Engineer: The target is a bacterial ribbon-helix-helix domain protein, the antitoxin component of a toxin-antitoxin system.
Target sequence: MDKKKQMIEYMVQDLIEIISETQNLEYENAMNLLYNSEIYNKLLDIETGLYRESPAYVYGLLQDEFNFGHIIQAEM
The binder we start from, our first template: MSEVLRRLFKALNNKDYSEVEKLIKELEEEVKKLPKSKKNIARAIYGVIVRLEYILESEEITEEDRENLKKAIKIGRKVVELLQ

Modelled complex:
Amino acid sequence: MDKKKQMIEYMVQDLIEIISETQNLEYENAMNLLYNSEIYNKLLDIETGLYRESPAYVYGLLQDEFNFGHIIQAEM
Amino acid sequence: MSEVLRRLFKALNNKDYSEVEKLIKELEEEVKKLPKSKKNIARAIYGVIVRLEYILESEEITEEDRENLKKAIKIGRKVVELLQ
């Protein structure tokens, strides 16, 4: 199994848990927010390296997207 | 559905692989009642399968846990197919 693919899936599940807890959302709703986000597309793109970052860092990017409607791209 | 998924993620985090197998079987029964267009549920279950396959390759687990994971993977793949 590709280690990068596994790291991506661990990140995805961590983010779903963080979204659910932080925004008080059911898991299905937290999943919808994540899977429809631009951050999710970037996470799948190995070239971005986001799968190597902490869940907290990636969640910060996700919060920016939720608040501003787009990714704050200064470090991507 | 959200409750079963929440319990599944919790069981994975706790390395409770017999509970993982049980919950994936519960998901199969719930998915049979759903319309095919539940793409996000299929994506989440696929992600679980990826994690389980990695565990089989990389973790030292009991033979019982190994069998539970193999069953869970087989059922999980069936669930993804049902949602396509």
């Amino acid at each position: 199994m590709d280690k990068k693919k596994q790291m991506i899936e661990y990140m995805v599940q961590d983010l779903i848990e963080i979204i659910s807890e932080t925004q008080n959302l059911e898991y299905e709703n937290a999943m919808n927010l994540l899977y429809n986000s631009e951050i999710y597309n970037k996470l799948l793109d190995i070239e971005t390296g986001l799968y190597r970052e902490s869940p907290a860092y990636v969640y910060g990017l996700l919060q920016d997207e939720f608040n501003f409607g787009h990714i704050i791209q200064a470090e991507m | 559905m959200s409750e079963v998924l929440r319990r599944l993620f919790k069981a994975l985090n706790n390395k409770d692989y017999s509970e993982v197998e049980k919950l994936i079987k519960e998901l199969e029964e719930e998915v049979k009642k759903l319309p095919k267009s539940k793409k996000n549920i299929a994506r989440a279950i696929y992600g679980v399968i990826v994690r389980l396959e990695y565990i089989l390759e990389s973790e030292e687990i009991t033979e019982e846990d190994r069998e539970n994971l193999k069953k869970a993977i087989k059922i999980g793949r069936k669930v993804v197919e049902l949602l396509q």
The structures and binding effects we discuss are all computed; they may be plausible, but none has been measured.

Engineer: The first mutant carries two mutations, N to H at position 13 and V to N at position 48. What do the old residues do?

Analyst: Binder N13, on helix 1, hydrogen-bonds to target E17. V48, on helix 3, only grazes target Q13. The double mutant is predicted to bind worse, so the template stays. No reliable placement emerges for H13 or N48, so new contacts can't be read. Histidine is bulkier than asparagine and may not preserve the link to E17, but the two changes can't be separated.

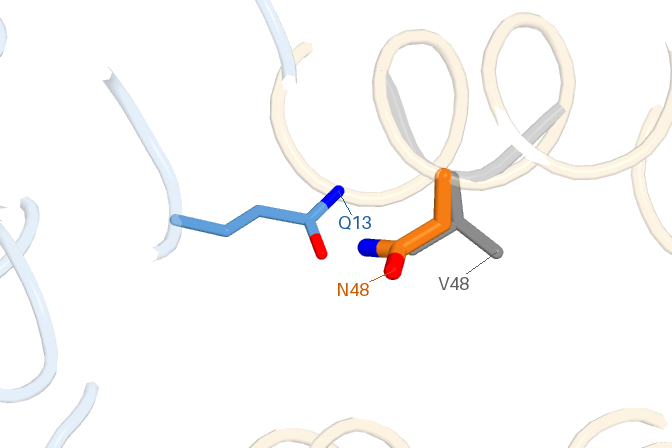
Close-up of V to N at position 48, laid onto the earlier design's pose, with the old side chain in gray, the new one in orange and target Q13 in blue. In every panel, a dashed line is a polar contact in that particular model; the text follows the consensus of the predictions, so the two can differ.

Engineer: Now two positions on helix 1: L to N at position 5 and F to K at position 9.

Analyst: Both old residues are hydrophobic. L5 sits against target M31, while F9 lies among Q13, I16, E17 and Y27 of the target. Together the mutations are expected to hurt, and the template is kept. The model gives no trustworthy position for either new side chain. A likely reason is that polar N5 and charged K9 are poor replacements where the target offers M31 and I16.

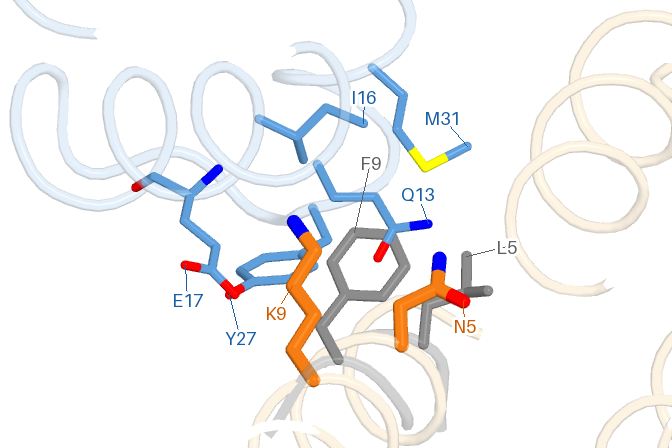
Close-up of L to N at position 5 and F to K at position 9, laid onto the earlier design's pose, with target Q13, I16, E17, Y27 and M31.

Engineer: What about a single mutation on helix 3, Y to G at position 54?

Analyst: Y54 packs against M1 and Q6 of the target, so the mutation removes a large aromatic side chain from the interface. It is predicted to be beneficial, and this mutant becomes the template. G54 makes only marginal contact with M1 and Q6. The contacts don't explain the gain; they show only that the tyrosine's bulk isn't needed here.

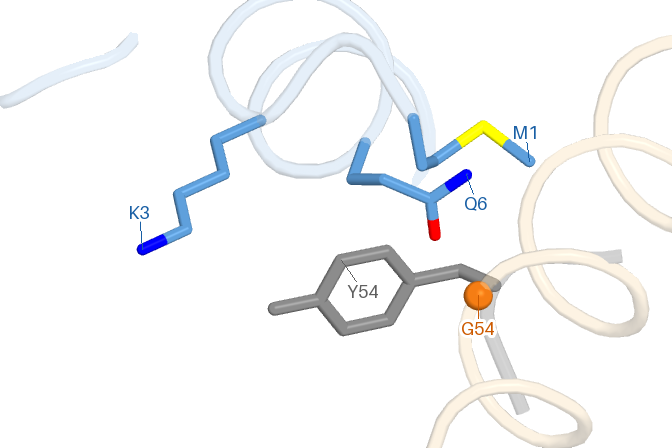
Close-up of Y to G at position 54, with target M1, K3 and Q6.

Engineer: On that new template, take S to D at position 2 with R to F at position 43.

Analyst: In the template, S2, on helix 1, packs against target E26 and hydrogen-bonds to the backbone of E28. R43, on helix 3, forms a salt bridge with target E9, packs on Y35 and hydrogen-bonds to Y40. The pair is predicted to be strongly deleterious, so the template doesn't change. Neither new residue is placed with confidence. Phenylalanine can't replace arginine's positive charge near E9, which may be part of the problem, though D2 could contribute too.

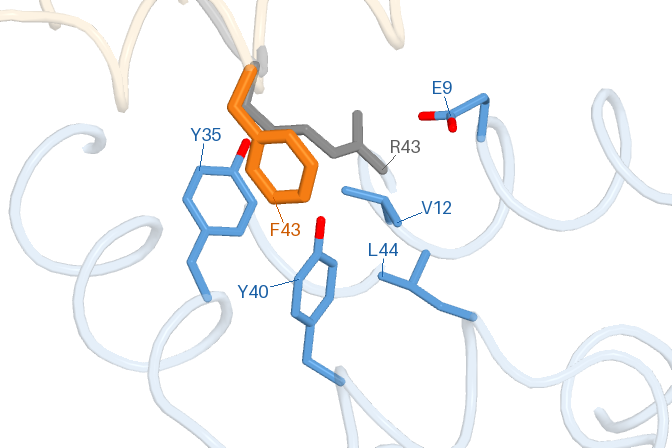
Close-up of R to F at position 43, laid onto the earlier design's pose, with target E9, V12, Y35, Y40 and L44.

Engineer: And R to Q at position 6 together with G to R at position 47?

Analyst: R6, on helix 1, packs on target Y27. G47, on helix 3, has only slight contact with target E9. This mutant is predicted to bind much worse, and the template stands. The pose is too uncertain to show what Q6 or R47 would touch. Glutamine is polar but uncharged, so losing the positive charge beside Y27's aromatic ring may matter; the bulk added at position 47 is an equally open suspect.

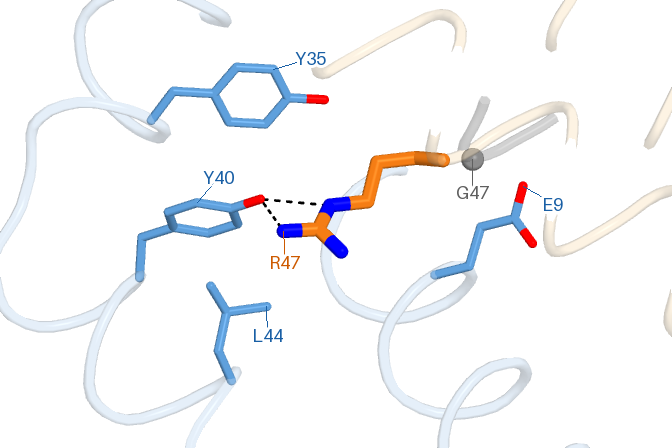
Close-up of G to R at position 47, with target E9, Y35, Y40 and L44.

Engineer: Position 5 again, this time alone: L to R.

Analyst: L5 still packs on target M31. The mutation is predicted to be very harmful, and the template is retained. R5 has no dependable position in the model. With nothing else changed, the loss belongs to this mutation, and the probable cause is a charged group replacing a hydrophobic one next to M31.

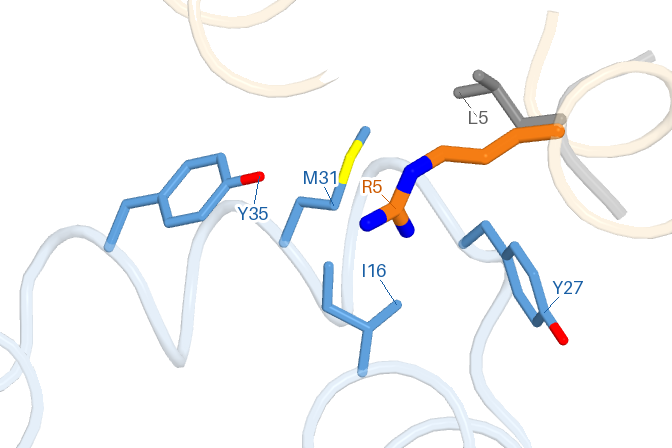
Close-up of L to R at position 5, laid onto the earlier design's pose, with target I16, Y27, M31 and Y35.

Engineer: Suppose S to D at position 2 returns, now with R to L at position 43.

Analyst: The old contacts are as before: S2 with E26 and the backbone of E28, and R43 with E9, Y35 and Y40, all on the target. This combination, too, is expected to hurt badly, leaving the template in place. Again, neither new side chain can be located reliably. Leucine, like phenylalanine, lacks the charge to pair with E9. But D2 is present in both mutants, so position 43 can't be blamed alone.

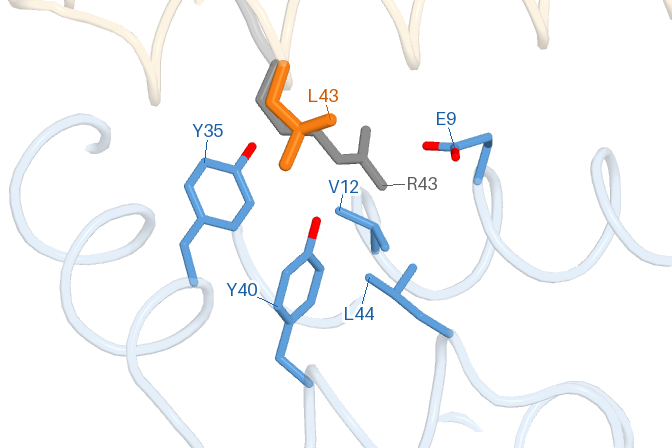
Close-up of R to L at position 43, laid onto the earlier design's pose, with target E9, V12, Y35, Y40 and L44.

Engineer: Would the opposite charge fare differently at position 5, with L to E?

Analyst: The residue being replaced is the same leucine, packed on target M31. The mutant is predicted to bind far worse, so we keep the template. E5 can't be placed confidently either. Since R and E each fail alone, the sign of the charge seems to matter less than having a charge at all in this hydrophobic contact.

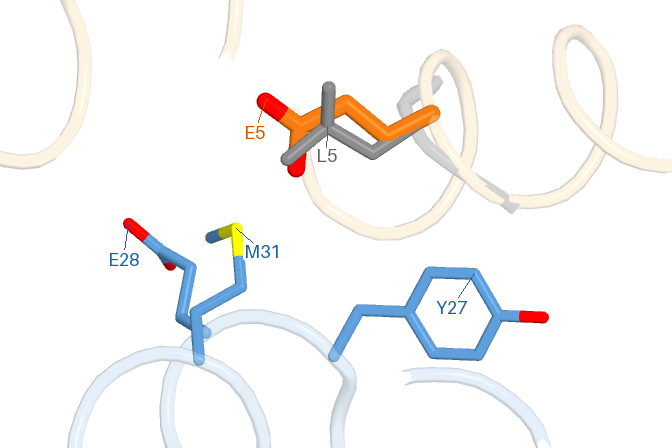
Close-up of L to E at position 5, laid onto the earlier design's pose, with target Y27, E28 and M31.

Engineer: Then R to M at position 6, with no second mutation?

Analyst: R6 packs on target Y27, and methionine is also a long side chain, but without the charge. The mutation is predicted to be severely deleterious, and the template is unchanged. M6 has no well-defined pose. This mutation stands alone, so it points to arginine itself, probably its positive charge beside the aromatic ring.

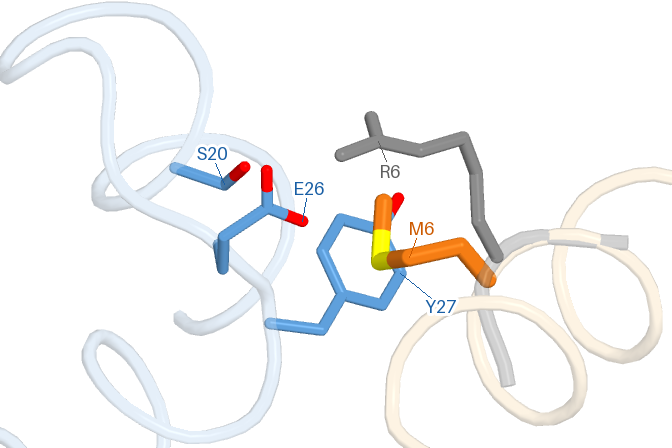
Close-up of R to M at position 6, laid onto the earlier design's pose, with target S20, E26 and Y27.

Engineer: There is another arginine on helix 3. What does R to N at position 51 do?

Analyst: R51 packs on E9 and Y10 of the target and hydrogen-bonds to Q13. Its replacement by asparagine is expected to hurt, so the template carries on as it was. The model is unsure where N51 goes. Asparagine is shorter and uncharged, so it probably can't make up for what arginine does near acidic E9.

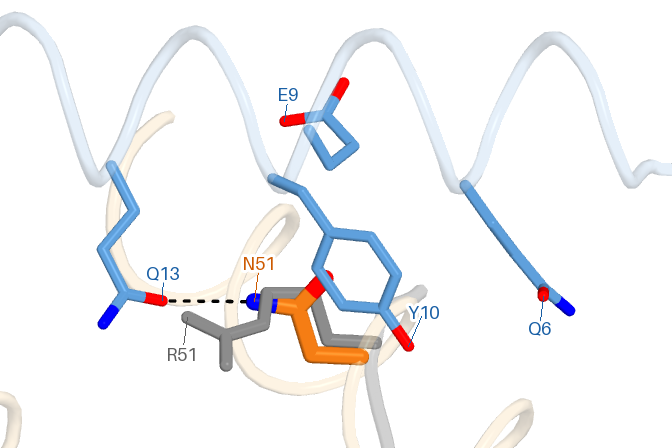
Close-up of R to N at position 51, with target Q6, E9, Y10 and Q13.

Engineer: Two conservative mutations on helix 3: E to D at position 53 and E to D at position 57.

Analyst: Both glutamates pack on target M1. Shortening them is predicted to be neutral, and the template isn't replaced. D53 still packs on M1, while D57 only brushes it. Elsewhere, A44's backbone gains a hydrogen bond to target Y35, but R43 loses its links to E9 and Y40, and the binder's own M1 leaves target E28. Keeping both negative charges may be why so little changes overall.

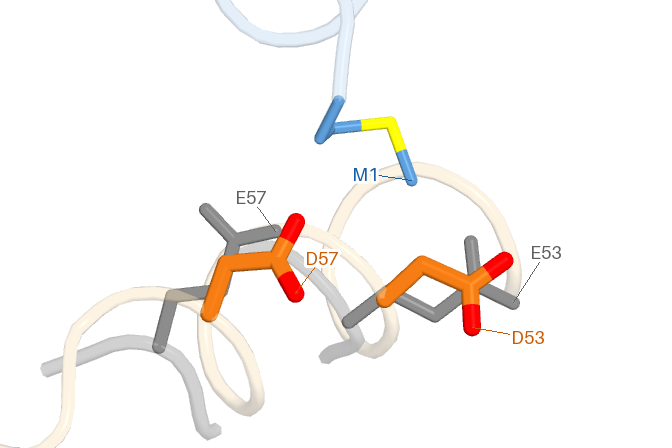
Close-up of E to D at positions 53 and 57, with target M1.

Engineer: A harsher pair: R to A at position 51 and E to K at position 57.

Analyst: R51 contacts E9, Y10 and Q13 of the target, and E57 packs on target M1. The double mutant is predicted to be very harmful; the template stays put. Neither A51 nor K57 settles into a credible pose. Alanine removes both the size and the charge of R51, in line with the asparagine result, but the charge reversal at position 57 may add to the damage.

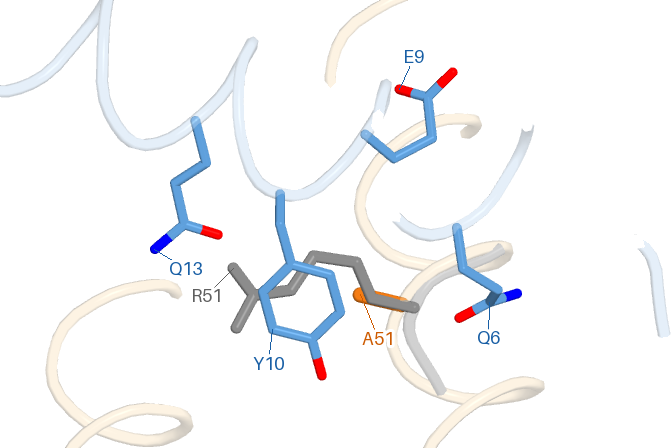
Close-up of R to A at position 51, laid onto the earlier design's pose, with target Q6, E9, Y10 and Q13.

Engineer: How about I to R at position 41 with E to Y at position 57?

Analyst: I41, on helix 3, packs against target E28, and E57 against target M1. The pair is predicted to bind much worse, so the template holds. No firm contacts can be given for R41 or Y57. An arginine near E28 might look attractive on charge alone, so the contacts don't explain this result, and the two mutations remain entangled.

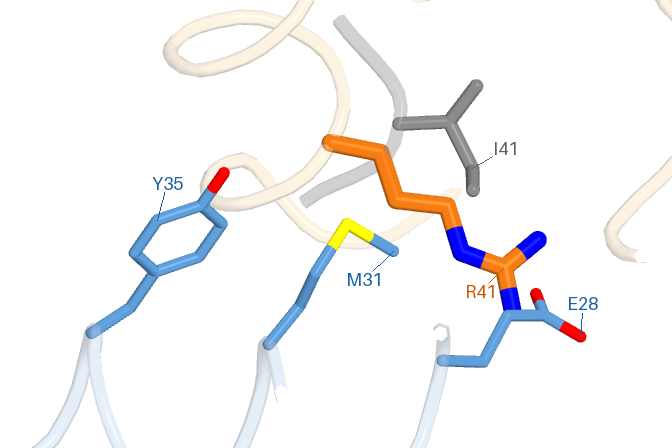
Close-up of I to R at position 41, laid onto the earlier design's pose, with target E28, M31 and Y35.

Engineer: Now two positions away from the target: E to R at position 30, on helix 2, and S to P at position 37, in a loop.

Analyst: Neither old residue has a lasting contact with the target. Even so, the pair is predicted to be strongly beneficial, and this mutant becomes the template. R30 and P37 don't touch the target either. A44 now packs on target M31 and Y35, and its backbone hydrogen-bonds to Y35, while R43 loses its links to E9 and Y40 and the binder's M1 leaves E28. Those shifts don't clearly explain so large a gain. Trading an acid for a base could help at a distance, since the target is rich in acidic residues, but that is only a guess.

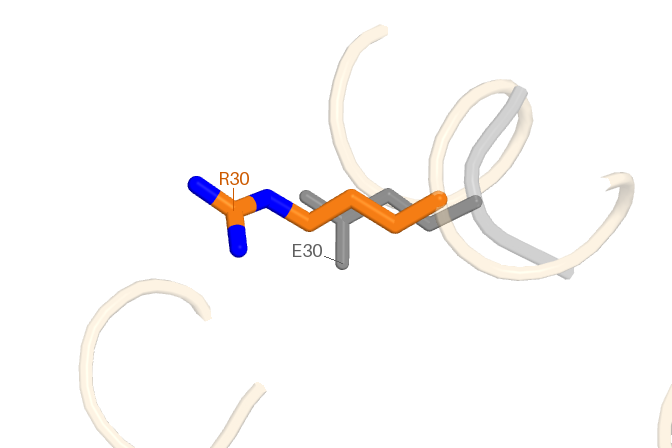
Close-up of E to R at position 30, where no target residue is close enough to be drawn.

Engineer: On this template, try S to E at position 2 and S to F at position 58.

Analyst: S2 packs on target E26 and hydrogen-bonds to the backbone of E28. S58, near the end of helix 3, has no stable contact with the target. Together the mutations are expected to help, and the mutant is the new template. F58 packs on target M1 and K3. E2 packs on E26 and Y27 and hydrogen-bonds to the backbone of Y27, though its charge is uncomfortably close to that of E26. R6 gains a hydrogen bond to S20, and R43 regains E9 and Y40, while L5 loosens from Y27 and M31, and A44 from Y35. The new hydrophobic contact with M1 is a plausible source of the gain, but the pair can't be split.

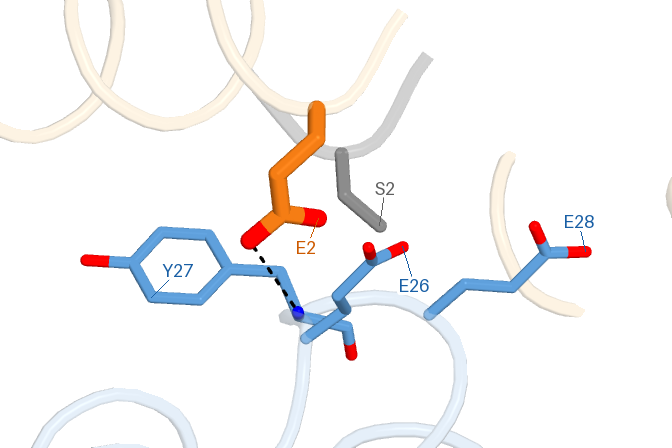
Close-up of S to E at position 2, with target E26, Y27 and E28.

Engineer: Since L5 has loosened, consider L to W at position 5 with R to V at position 6.

Analyst: L5 now has only faint contact with target Y27 and M31. R6 hydrogen-bonds to target S20 and packs on Y27. The mutant is predicted to be deleterious, and the template is kept. W5 does pack on Y27 and M31, and V6 still packs on Y27, but the bond to S20 is gone. A44 regains Y35, while R43 loses its links to E9 and Y40. Valine's lack of charge and polarity is the likelier weakness, given how R6 has behaved so far.

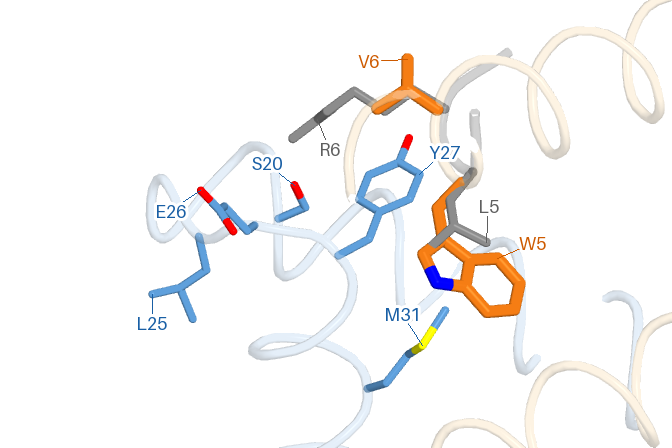
Close-up of L to W at position 5 and R to V at position 6, with target S20, L25, E26, Y27 and M31.

Engineer: And the same tryptophan at position 5, paired with A to F at position 44?

Analyst: L5 is the same loosely held leucine. A44, on helix 3, packs on target M31, and its backbone hydrogen-bonds to Y35. This pair is predicted to be harmless but no improvement, so the template remains. W5 packs on Y27 and M31. F44 reaches Q13, I16, M31 and Y35 and keeps the backbone bond. G47's backbone gains a bond to Q13, whereas R6 loses S20 and Y27, and F9's backbone loses Q13. The added hydrophobic contact may simply be offset by those losses.

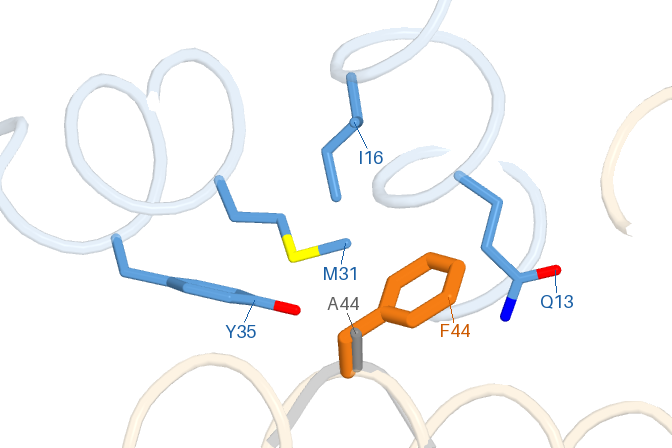
Close-up of A to F at position 44, with target Q13, I16, M31 and Y35.

Engineer: What of N to L at position 40 and E to P at position 59?

Analyst: N40, at the start of helix 3, hydrogen-bonds to target N32 and packs on N32 and Y35. E59, in the loop after that helix, scarcely meets target Y10. The pair is predicted to be highly deleterious, and the template survives. L40 still packs on N32 and Y35 but has lost the hydrogen bond, and P59 touches nothing steadily. V50's backbone gains a bond to Q6; R43 loses its packing on Y40, and the backbone bonds from A44 to Y35 and R51 to Q6 disappear. Leucine's nonpolar side chain can't hydrogen-bond to N32, a likely part of the loss, though P59 may share in it.

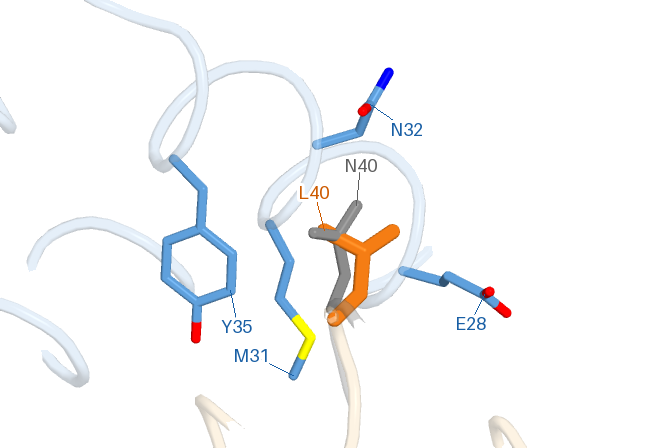
Close-up of N to L at position 40, with target E28, M31, N32 and Y35.

Engineer: Consider F to Y at position 9 with G to A at position 54.

Analyst: F9 packs on Q13, I16, E17 and Y27 of the target, and its backbone hydrogen-bonds to Q13. G54 has minimal contact with target M1 and Q6. This mutant is predicted to bind far worse, so the template is kept. Y9 packs on the same four residues but loses the backbone bond, and A54 packs on Q6. Y46 gains K5 and V50 gains Q6, while R43 loses Y40, R51's backbone loses Q6 and E57 loses its bond to the backbone of M1. Tyrosine's added polar group may not suit this pocket, but the contacts don't settle which mutation does the harm.

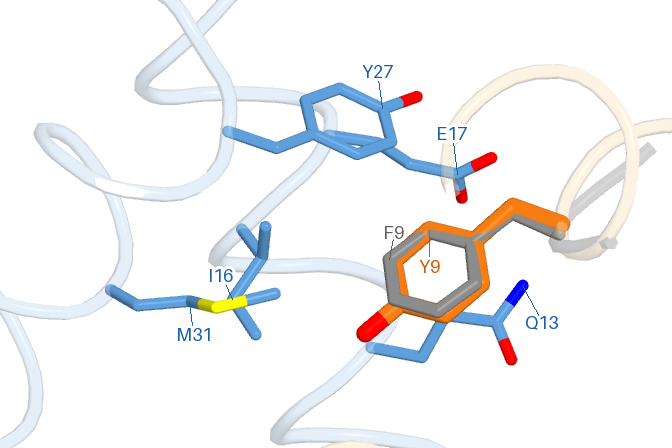
Close-up of F to Y at position 9, with target Q13, I16, E17, Y27 and M31.

Engineer: So which design comes out on top?

Analyst: The template from the S2E and S58F mutant, which also carries Y54G, E30R and S37P. It is predicted to bind far better than the starting design, and its modelled interface is confident.
Best design: MEEVLRRLFKALNNKDYSEVEKLIKELEERVKKLPKPKKNIARAIYGVIVRLEGILEFEEITEEDRENLKKAIKIGRKVVELLQ

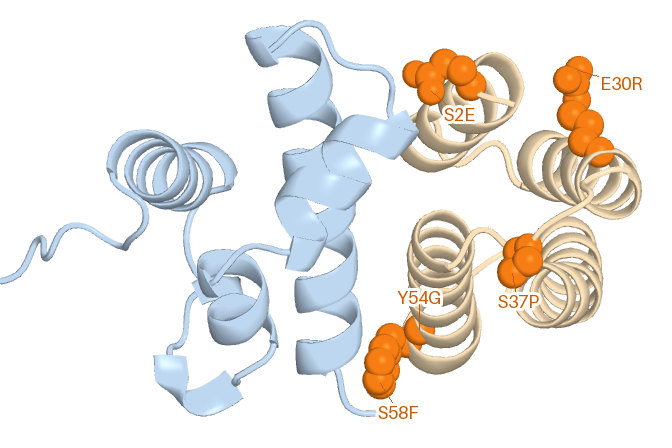
The whole final complex, with the target in pale blue, the binder in pale orange and the side chains that differ from the start as orange spheres.

Engineer: What does this target want from a binder?

Analyst: The predictions favor a hydrophobic residue at position 5, facing Y27 and M31. Arginine and glutamate each fail there alone, while tryptophan is tolerated in one pair. Phenylalanine at position 9 is the best seen, but lysine and tyrosine were tried only in pairs.

They also favor arginine at position 6, beside Y27 and S20, and at position 51, near E9, Y10 and Q13. Single mutations support both. R43, near E9 and Y40, looks useful too, though its replacements always came with S2D and its contacts vary even among good designs. N40 is worth keeping for its hydrogen bond to N32, with the caution that its only mutation was paired.

Around target M1, an acid at position 57 seems suitable, and F58 adds a hydrophobic contact. Position 54 favors glycine over tyrosine; alanine was seen only alongside F9Y, so it remains unresolved. So does position 2, where aspartate appeared only in losing pairs and glutamate in a winning one.

The things to avoid are charge at position 5 and the loss of arginine at 6 or 51. And residues off the interface still deserve attention: E30R and S37P touch nothing on the target, yet together they bring a large predicted gain.